The target here is a nuclear transport factor 2 family protein from Streptomycetaceae, and the sequence shown may be only one domain of it.

Target sequence: MPTEEHMRAAMQKYLDALNALDVVGALALFGQGSTVEDPVGSGVAPAIERLPEMFGQIPDGATFVLDTPIRTSHGNAAAMAFTTRVILDGEPIEVRAVDVMEFDDEGWITHMNAYTGPSDVIRGR

The binder is a minibinder of 86 residues.

Starting design: MKEKVTLKDFRKFFVGEEGEEAKDLVEEHKDEIFDEDDNLNEARAREILKDGGFSKRIIKLTVQNLVVALMYAVENGLEFTADDDQ

The two are predicted to dock like this:
Amino acid sequence: MPTEEHMRAAMQKYLDALNALDVVGALALFGQGSTVEDPVGSGVAPAIERLPEMFGQIPDGATFVLDTPIRTSHGNAAAMAFTTRVILDGEPIEVRAVDVMEFDDEGWITHMNAYTGPSDVIRGR
Amino acid sequence: MKEKVTLKDFRKFFVGEEGEEAKDLVEEHKDEIFDEDDNLNEARAREILKDGGFSKRIIKLTVQNLVVALMYAVENGLEFTADDDQ
């Protein structure tokens, strides 16, 4: 089983990759054959296919900031709550999300679920 | 699968709508970006895209998606080639 320290570091590295627009760095955290559902409800896809699509859709200037410390577990999963901030046409927009990642025994991410719903989009803040 | 991953498959790995012209430039200059053994020259790809007038964001995403195509080949036990095989 991965340690709490490993899972916390992996979650932080994923957040850092989002902020750096570093899809290769993000993929390096995922195991072969790993999957993503982002957002949950959109369907499961291979990480190698979904992450490049996701990263290519990140607006210029977007930032990703933790809302609370990263949470580990008694098992092989960890979660983080974060807010994406972007300014579109002078309007600040925030999108809240929770990512939950599952790890294998070697410490690779095997699956990620991202929870964000329509009410998590906040305009004009 | 025993099929190769080709430069056409690179276009399937998303780089964003604004990146379609950047992908075209990569394919146009494939012989400068990939050597005779199909090794990727990332620095040359960045230079070509910069000379083409693309933003730093588009250059980053485009070059990373070339790397992703290579990673995809490895993950699936396939070889990569820059050649079109139509």

How does this design sit on its target? Almost entirely through its helix 4. Near the start of that helix, Arg57 packs on the target's Leu21 and Asp60 and hydrogen-bonds to the backbone of Gly56 and Ile58. Lys60 packs on Leu21 and hydrogen-bonds to the backbone of Ala20, while Leu61 covers Leu21 and Gly56. In the middle, Gln64 works on Asp22, Val23 and Val24, and Val67 adds to Val24. Further along, Val68, Met71 and Tyr72 meet a greasy patch that includes Leu27, Ile48 and Pro52, and Glu75 reaches Gln32, Gly33 and Ile48. Away from helix 4, the loop residue Phe14 packs on Glu53 and Gly56. Every structure and every outcome below is computed; no laboratory measurement of affinity supports them.

## Trial 1

Q: What happens with Val5→Leu + Lys60→Leu + Ala69→His + Met71→Phe? In the parent sequence, Val5 (strand 1) and Ala69 (helix 4) have no steady target contact. Lys60 holds Leu21 and the backbone of Ala20, and Met71 packs on Leu27 and Ile48.

A: The set is disfavored by the calculation, so the parent sequence stays. Leu60 still packs on Leu21 but loses the hydrogen bond to Ala20, probably because its side chain is apolar. Phe71 moves to Val24, and the binder's Leu61 lets go of Leu21. Four substitutions share the blame.

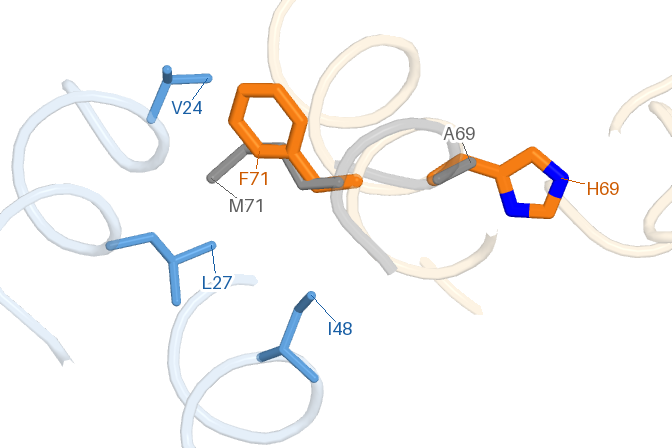
Met71→Phe and Ala69→His in orange, with the old side chains in gray and the target's Val24, Leu27 and Ile48 in blue. These views use one predicted model apiece and draw its polar contacts as dashes; the description keeps to bonds found in a majority of the models.

## Trial 2

Q: Now Arg57→Glu + Lys60→Arg + Tyr72→Phe + Glu75→Lys, all in helix 4. Arg57 touches Leu21, Gly56, Ile58 and Asp60; Lys60 touches Ala20 and Leu21; Tyr72 packs on Ile48; Glu75 packs on Gln32 and Ile48 and bonds to the backbone of Gly33. Can they change together?

A: This is strongly disfavored by the calculation, and the parent sequence is kept. The model offers no trustworthy placement, so new contacts cannot be read. One likely problem is Glu57, which brings a negative charge to the place where Arg57 met the target's Asp60.

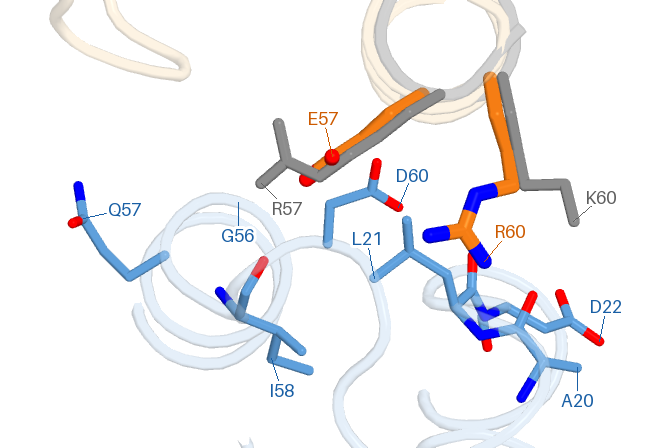
Arg57→Glu and Lys60→Arg, laid onto the earlier design's pose, beside the target's Ala20, Leu21, Asp22, Gly56, Gln57, Ile58 and Asp60.

## Trial 3

Q: Does Phe13→Gly + Val68→Met help? Phe13, in helix 1, only grazes Ile48. Val68, in helix 4, packs on Leu27, Ile48 and Pro52.

A: The pair is expected to reduce affinity by a large margin and is dropped. Met68 keeps Leu27 and Pro52, gains Val23 and Val24, and loses Ile48; Gly13 makes only slight contact with Pro52. Glycine has no side chain to pack with, which may matter, but the pair cannot be separated.

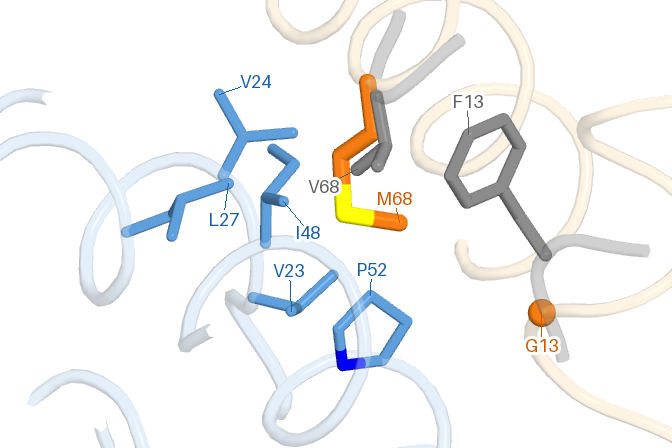
Val68→Met and Phe13→Gly near the target's Val23, Val24, Leu27, Ile48 and Pro52.

## Trial 4

Q: What of Gly16→Glu + Arg57→Asn + Met71→Glu + Glu75→Leu? Gly16 is a loop residue without steady contact. The other three are the helix 4 residues already met: Arg57 at Leu21, Gly56, Ile58 and Asp60, Met71 on Leu27 and Ile48, and Glu75 at Gln32, Gly33 and Ile48.

A: A large loss is predicted, and the parent sequence is unchanged. No reliable pose emerges. Glu71 would set a charge against apolar Leu27 and Ile48, a plausible part of the trouble.

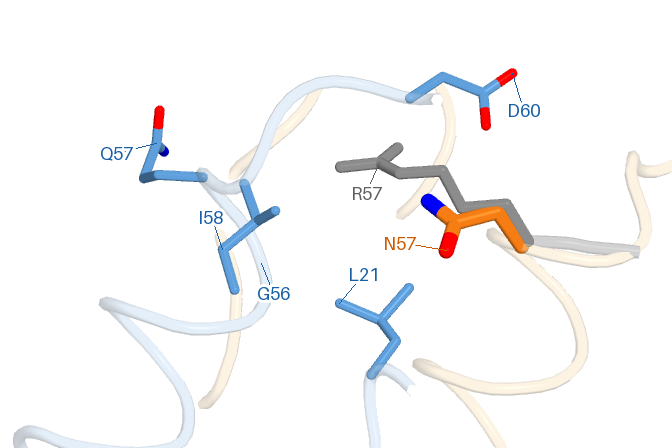
Arg57→Asn, laid onto the earlier design's pose, with the target's Leu21, Gly56, Gln57, Ile58 and Asp60.

## Trial 5

Q: Back to the front of the binder, with Phe13→Ile + Phe14→Val. Phe13 brushes Ile48, while Phe14 packs on Glu53 and Gly56. Can two smaller side chains replace two aromatic ones?

A: Yes, in the model: the pair is favored by the calculation. Both substitutions are carried forward, so the parent sequence now has Ile13 and Val14. Ile13 packs on Pro52, apolar against apolar, which may help. Val14 touches nothing steadily, so the contacts explain the gain only in part.

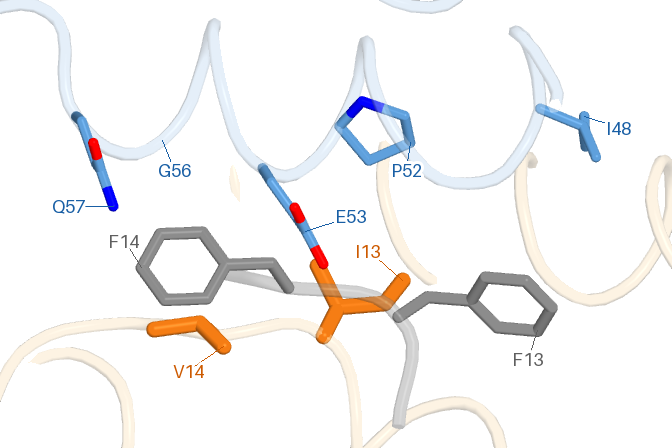
Phe14→Val and Phe13→Ile near the target's Ile48, Pro52, Glu53, Gly56 and Gln57.

## Trial 6

Q: Would more bulk in helix 4 help, through Leu61→Trp + Val68→Ile? In this parent, Leu61 packs on Leu21 and Gly56, and Val68 on Leu27 and Pro52.

A: The calculation disfavors it heavily, and neither substitution is kept. Yet Trp61 packs on Leu21 and Phe55, Ile68 adds Val23, Lys12 gains Pro52, and Arg57 forms a salt bridge with Asp60 while losing its bond to the Gly56 backbone. These contacts do not account for so large a drop.

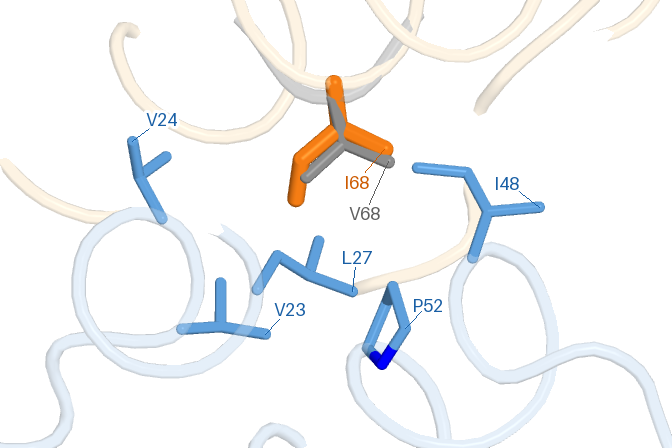
Val68→Ile beside the target's Val23, Val24, Leu27, Ile48 and Pro52.

## Trial 7

Q: Consider Ile13→Val + Arg57→Pro + Lys60→Ala + Asn65→Gly. Ile13 packs on Pro52; Arg57 spans Leu21, Gly56, Ile58 and Asp60; Lys60 holds Ala20 and Leu21; Asn65, in helix 4, has slight contact with Val23 and Pro52. What follows?

A: Affinity is expected to fall sharply, and the parent sequence stands. The complex has no dependable predicted pose. Proline generally fits poorly within a helix, so Pro57 is a reasonable suspect, though not an isolated one.

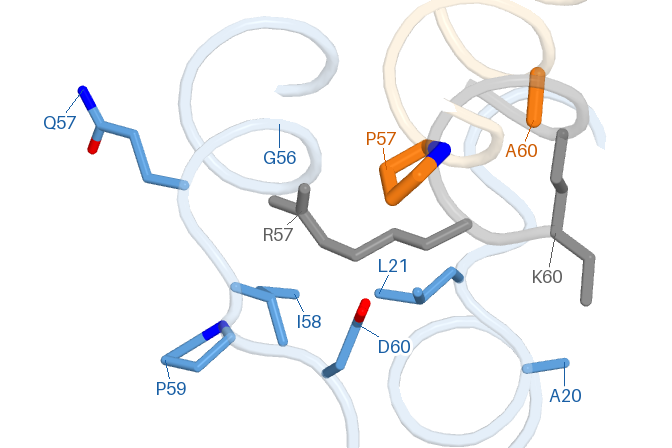
Arg57→Pro and Lys60→Ala near the target's Ala20, Leu21, Gly56, Gln57, Ile58, Pro59 and Asp60.

## Trial 8

Q: How about Lys60→Arg + Gln64→Ala + Tyr72→Asp + Glu75→Leu? Lys60 serves Ala20 and Leu21. Gln64 hydrogen-bonds to the backbone of Leu21, Val23 and Val24 and packs on Asp22, Val23 and Val24. Tyr72 packs on Ile48, and Glu75 meets Gln32, Gly33 and Ile48.

A: Strongly disfavored again, and nothing is carried forward. The predicted placement is too uncertain to give contacts. Ala64 has no polar side chain with which to replace Gln64's hydrogen bonds, a likely contributor among four.

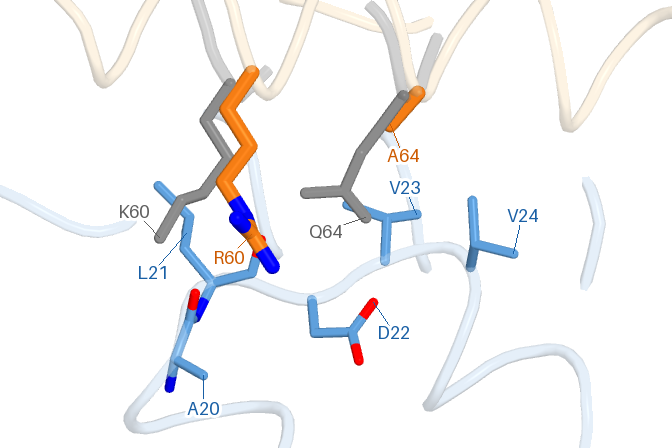
Gln64→Ala and Lys60→Arg near the target's Ala20, Leu21, Asp22, Val23 and Val24.

## Trial 9

Q: Only two residues change in Arg57→Met + Val68→Ala. Arg57 packs on Leu21 and Asp60 and bonds to the backbone of Gly56 and Ile58; Val68 packs on Leu27 and Pro52. Is a long, uncharged side chain enough at 57?

A: Together the two are expected to reduce affinity greatly, so the parent sequence remains. No confident arrangement is found. Met57 has no charge to offer Asp60, and Ala68 is smaller than valine; either could matter.

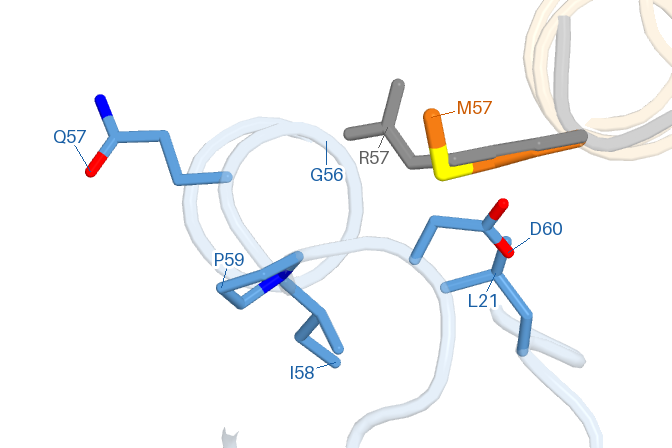
Arg57→Met, laid onto the earlier design's pose, with the target's Leu21, Gly56, Gln57, Ile58, Pro59 and Asp60.

## Trial 10

Q: Lys60→Leu + Met71→Phe returns from the first trial without its two companions, on the newer parent. Lys60 again holds Ala20 and Leu21, and Met71 packs on Leu27 and Ile48. Does the smaller set fare differently?

A: It is strongly disfavored by the calculation, and the parent sequence is retained. The same contact changes recur: Leu60 keeps Leu21 but not Ala20's backbone, Phe71 turns to Val24, and Leu61 loses Leu21. The lost polar contact at 60 is a plausible cause, but Met71→Phe is never tested alone.

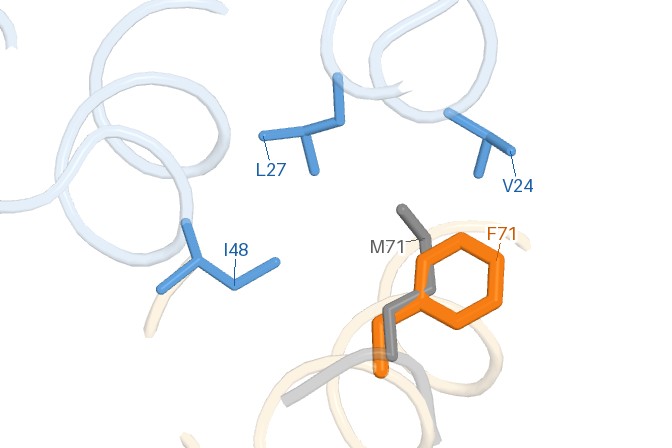
Met71→Phe beside the target's Val24, Leu27 and Ile48.

## Trial 11

Q: Next, Ile13→Trp + Val14→Phe + Lys23→Phe + Thr81→Ser. Ile13 packs on Pro52. Val14, Lys23 in helix 2 and Thr81 in strand 2 have no steady target contact. What can this mixture do?

A: It is expected to enhance affinity, and all four substitutions enter the parent sequence. Trp13 packs on Pro52 and Glu53 and hydrogen-bonds to the backbone of Glu49; its large side chain, both aromatic and polar, plausibly helps. Phe14, Phe23 and Ser81 touch nothing steadily. Elsewhere, Val15 gains Gly56 and Gln57, Leu61 trades Leu21 and Gly56 for Phe55, and Met71 loses its firm hold on Leu27. The credit cannot be divided.

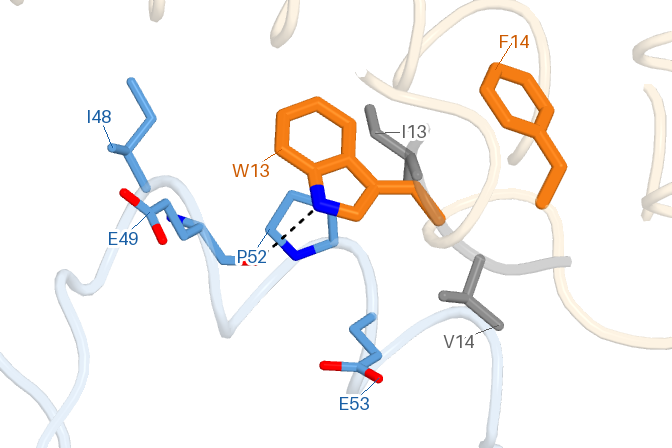
Ile13→Trp and Val14→Phe near the target's Ile48, Glu49, Pro52 and Glu53.

## Trial 12

Q: Can two polar contacts be trimmed with Gln64→Asn + Glu75→Thr? Gln64 bonds to the backbone of Leu21, Val23 and Val24 and packs on Asp22, Val23 and Val24. Glu75 packs on Gln32 and Ile48 and bonds to Gly33's backbone.

A: The calculation is indifferent: predicted affinity is about level, and the substitutions are not adopted. Asn64 keeps only Val24, and Thr75 lightly touches Gln32 and Ile48. Trp13 loses Glu53 and Arg57 loses Gly56's backbone, while Met71 regains Leu27. On contacts alone a loss would seem likely, so the level result is unexplained.

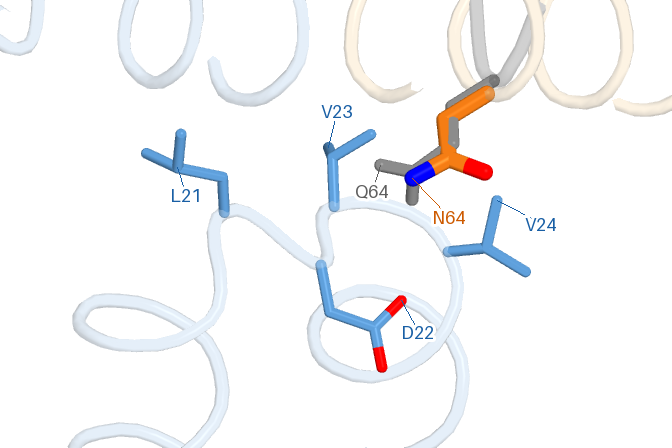
Gln64→Asn near the target's Leu21, Asp22, Val23 and Val24.

## Trial 13

Q: Then Trp13→His + Arg57→His + Lys60→Phe + Leu61→Ser. Trp13 meets Glu49, Pro52 and Glu53; Arg57 meets Leu21, Gly56, Ile58 and Asp60; Lys60 meets Ala20 and Leu21; Leu61 packs on Phe55. How much can change here?

A: Not this much, it seems: a steep loss is predicted, and the parent sequence is untouched. No credible pose is returned. Ser61 is small and polar where Leu61 offered grease to Phe55, one probable weakness among several.

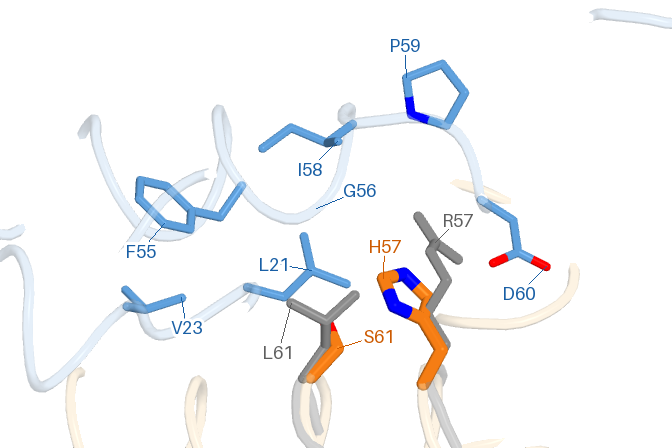
Arg57→His and Leu61→Ser, laid onto the earlier design's pose, with the target's Leu21, Val23, Phe55, Gly56, Ile58, Pro59 and Asp60.

## Trial 14

Q: Is Leu61→Ile + Glu75→Lys gentler? Leu61 packs on Phe55, and Glu75 on Gln32 and Ile48, with a hydrogen bond to Gly33's backbone.

A: No; it is disfavored by a wide margin and set aside. Ile61 still packs on Phe55. Lys75 loses Glu75's contacts, and only its own backbone bonds to Gln32. Gln64 gains Asp22 but gives up the backbone of Leu21 and Val24, and Trp13 loses Glu53. Reversing the charge at 75 may be harmful, though Ile61 is not cleared.

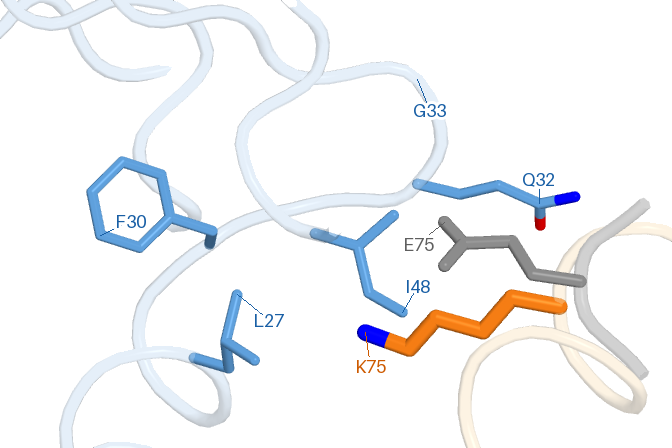
Glu75→Lys near the target's Leu27, Phe30, Gln32, Gly33 and Ile48.

## Trial 15

Q: What about Val15→Leu + Leu61→Val + Met71→Leu + Tyr72→Lys? Val15, in a loop, packs on Gly56 and Gln57; Leu61 packs on Phe55; Met71 lightly touches Leu27 and Ile48. Tyr72 packs on Ile48 and Glu49 and also hydrogen-bonds to Glu49.

A: The quartet is expected to reduce affinity severely, leaving the parent sequence in place. Its pose is not dependable. Lys72 could attract Glu49 by charge, but it gives up the aromatic ring, which may be the greater cost.

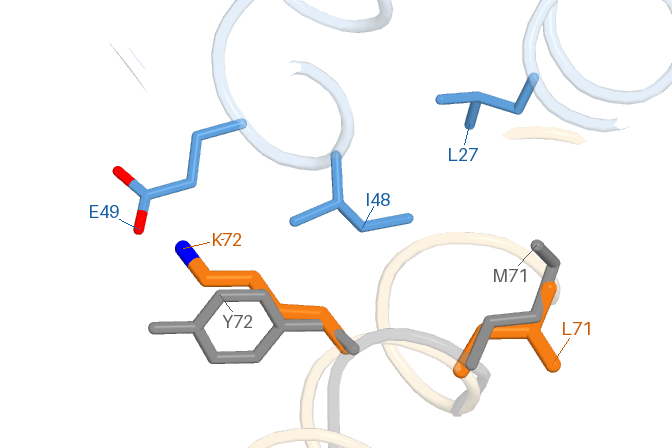
Tyr72→Lys and Met71→Leu near the target's Leu27, Ile48 and Glu49.

## Trial 16

Q: Would more grease mid-helix suit the target, with Gln64→Leu + Val67→Leu? Gln64 bonds to the backbone of Leu21, Val23 and Val24 and packs on Asp22 and both valines; Val67 packs on Val24.

A: The calculation strongly disfavors the pair, which is not kept. No firm pose is available. Leu64 cannot make side-chain hydrogen bonds, a likely reason, although Leu67 changes at the same time.

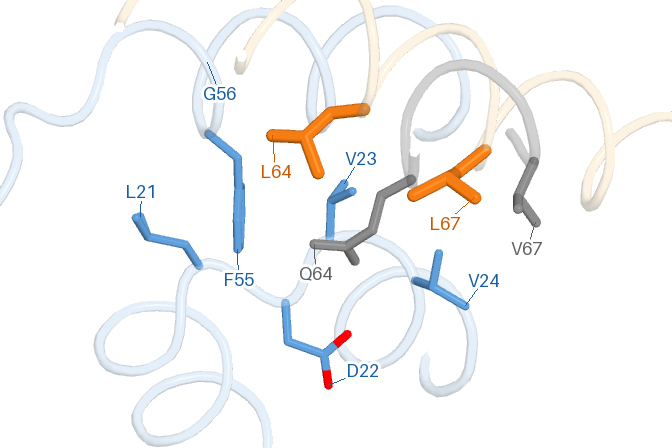
Gln64→Leu and Val67→Leu near the target's Leu21, Asp22, Val23, Val24, Phe55 and Gly56.

## Trial 17

Q: And Val15→Ala + Val68→Ala + Met71→Phe + Tyr72→Asn? Val15 covers Gly56 and Gln57; Val68 packs on Leu27, Ile48 and Pro52; Met71 grazes Leu27 and Ile48; Tyr72 packs on Ile48 and Glu49 and bonds to Glu49.

A: A large drop in affinity is predicted, and the parent sequence holds. The model settles on no clear pose. Both alanines offer less apolar surface than valine, a plausible part of the loss.

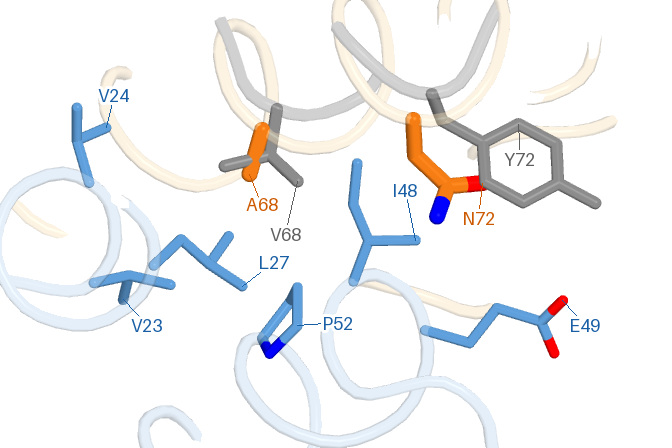
Val68→Ala and Tyr72→Asn, laid onto the earlier design's pose, near the target's Val23, Val24, Leu27, Ile48, Glu49 and Pro52.

## Trial 18

Q: Can Arg57→Ile + Lys60→Arg work? Arg57 packs on Leu21 and Asp60 and bonds to the backbone of Gly56 and Ile58; Lys60 packs on Leu21 and bonds to Ala20's backbone.

A: It is heavily disfavored by the calculation, and neither substitution is carried forward. Contacts cannot be assigned with confidence. Ile57 lacks the charge and polarity of Arg57, the simplest inference, while Arg60 keeps its charge.

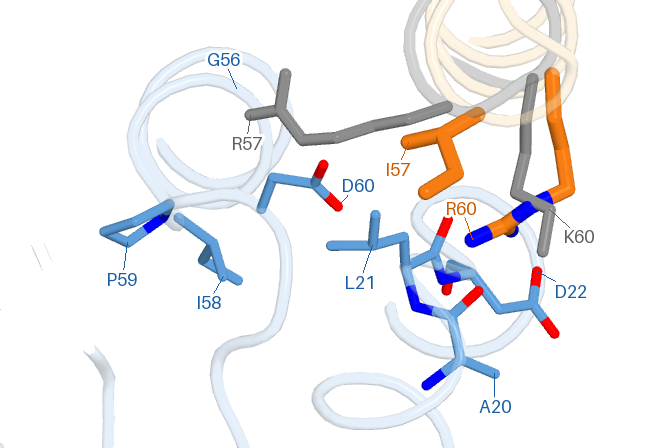
Arg57→Ile and Lys60→Arg, laid onto the earlier design's pose, with the target's Ala20, Leu21, Asp22, Gly56, Ile58, Pro59 and Asp60.

## Trial 19

Q: Finally, Lys12→Pro + Arg57→Lys + Gln64→Leu + Val67→Ile. Lys12, in helix 1, grazes Glu53. Arg57 holds Leu21, Gly56, Ile58 and Asp60; Gln64 holds Leu21 through Val24; Val67 packs on Val24. Does keeping a positive charge at 57 save the set?

A: It does not: affinity is expected to fall far, and the parent sequence stays. There is no reliable pose. Leu64 again lacks the polar group for Gln64's hydrogen bonds, a likely factor, so Lys57 is not judged on its own.

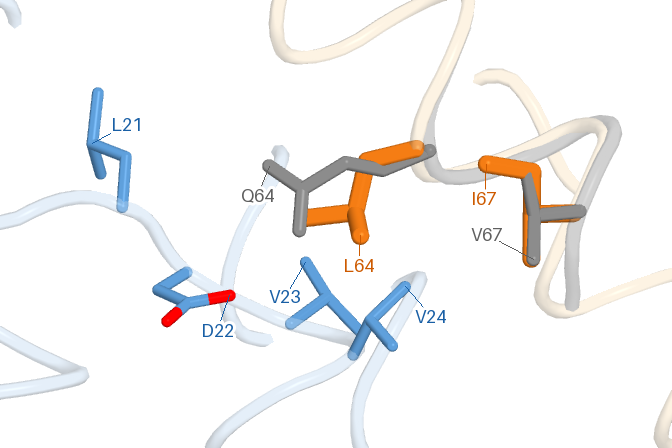
Gln64→Leu and Val67→Ile, laid onto the earlier design's pose, near the target's Leu21, Asp22, Val23 and Val24.

## The overall best

The best design is the parent sequence set in trial 11, predicted to be far better than the start. It differs by Phe13→Trp + Lys23→Phe + Thr81→Ser; position 14 has returned to phenylalanine.

Final design: MKEKVTLKDFRKWFVGEEGEEAFDLVEEHKDEIFDEDDNLNEARAREILKDGGFSKRIIKLTVQNLVVALMYAVENGLEFSADDDQ

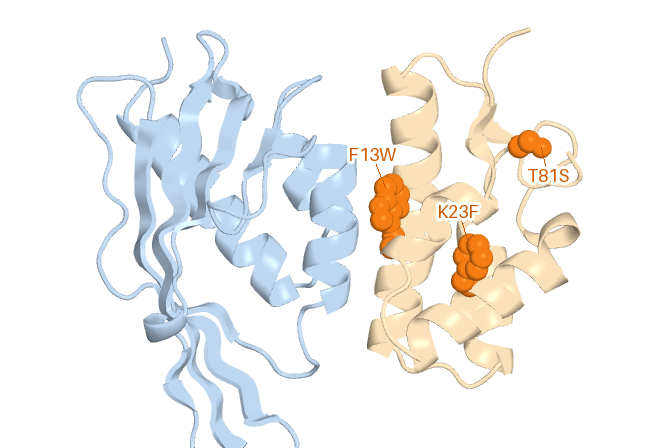
The whole final complex, target pale blue and binder pale orange, with the side chains that differ from the start as orange spheres.

## What this target wants from a binder

The predictions favor a helix that combines polar anchors with modest apolar side chains. At 57, arginine serves Asp60 and the nearby backbone; every replacement loses, lysine included, but always in company. At 60, lysine holds Ala20's backbone and Leu21, and leucine, arginine, alanine and phenylalanine all appear in losing sets. At 64, a polar side chain looks wise: alanine and leucine sit in heavy losses, while asparagine, paired with Thr75, is level. At 75, glutamate or perhaps threonine is tolerated, whereas sets with lysine or leucine fare badly.

For the apolar patch, the predictions favor keeping Leu61, Val67 and Val68, since both larger and smaller choices at 61 and 68 fall in losing sets, as do leucine and isoleucine at 67. Met71 and Tyr72 are also best left alone, with tyrosine meeting Ile48 and Glu49. At 13, a large aromatic side chain that can also hydrogen-bond, tryptophan, appears in the best design, beside Val15 on Gly56 and Gln57. What Phe23 and Ser81 add remains open, since neither touches the target.

Above all, avoid placing negative charge near Asp60, removing the polar groups at 57, 60 and 64, or changing several anchors at once. These are leanings of a model, and most come from substitutions made together.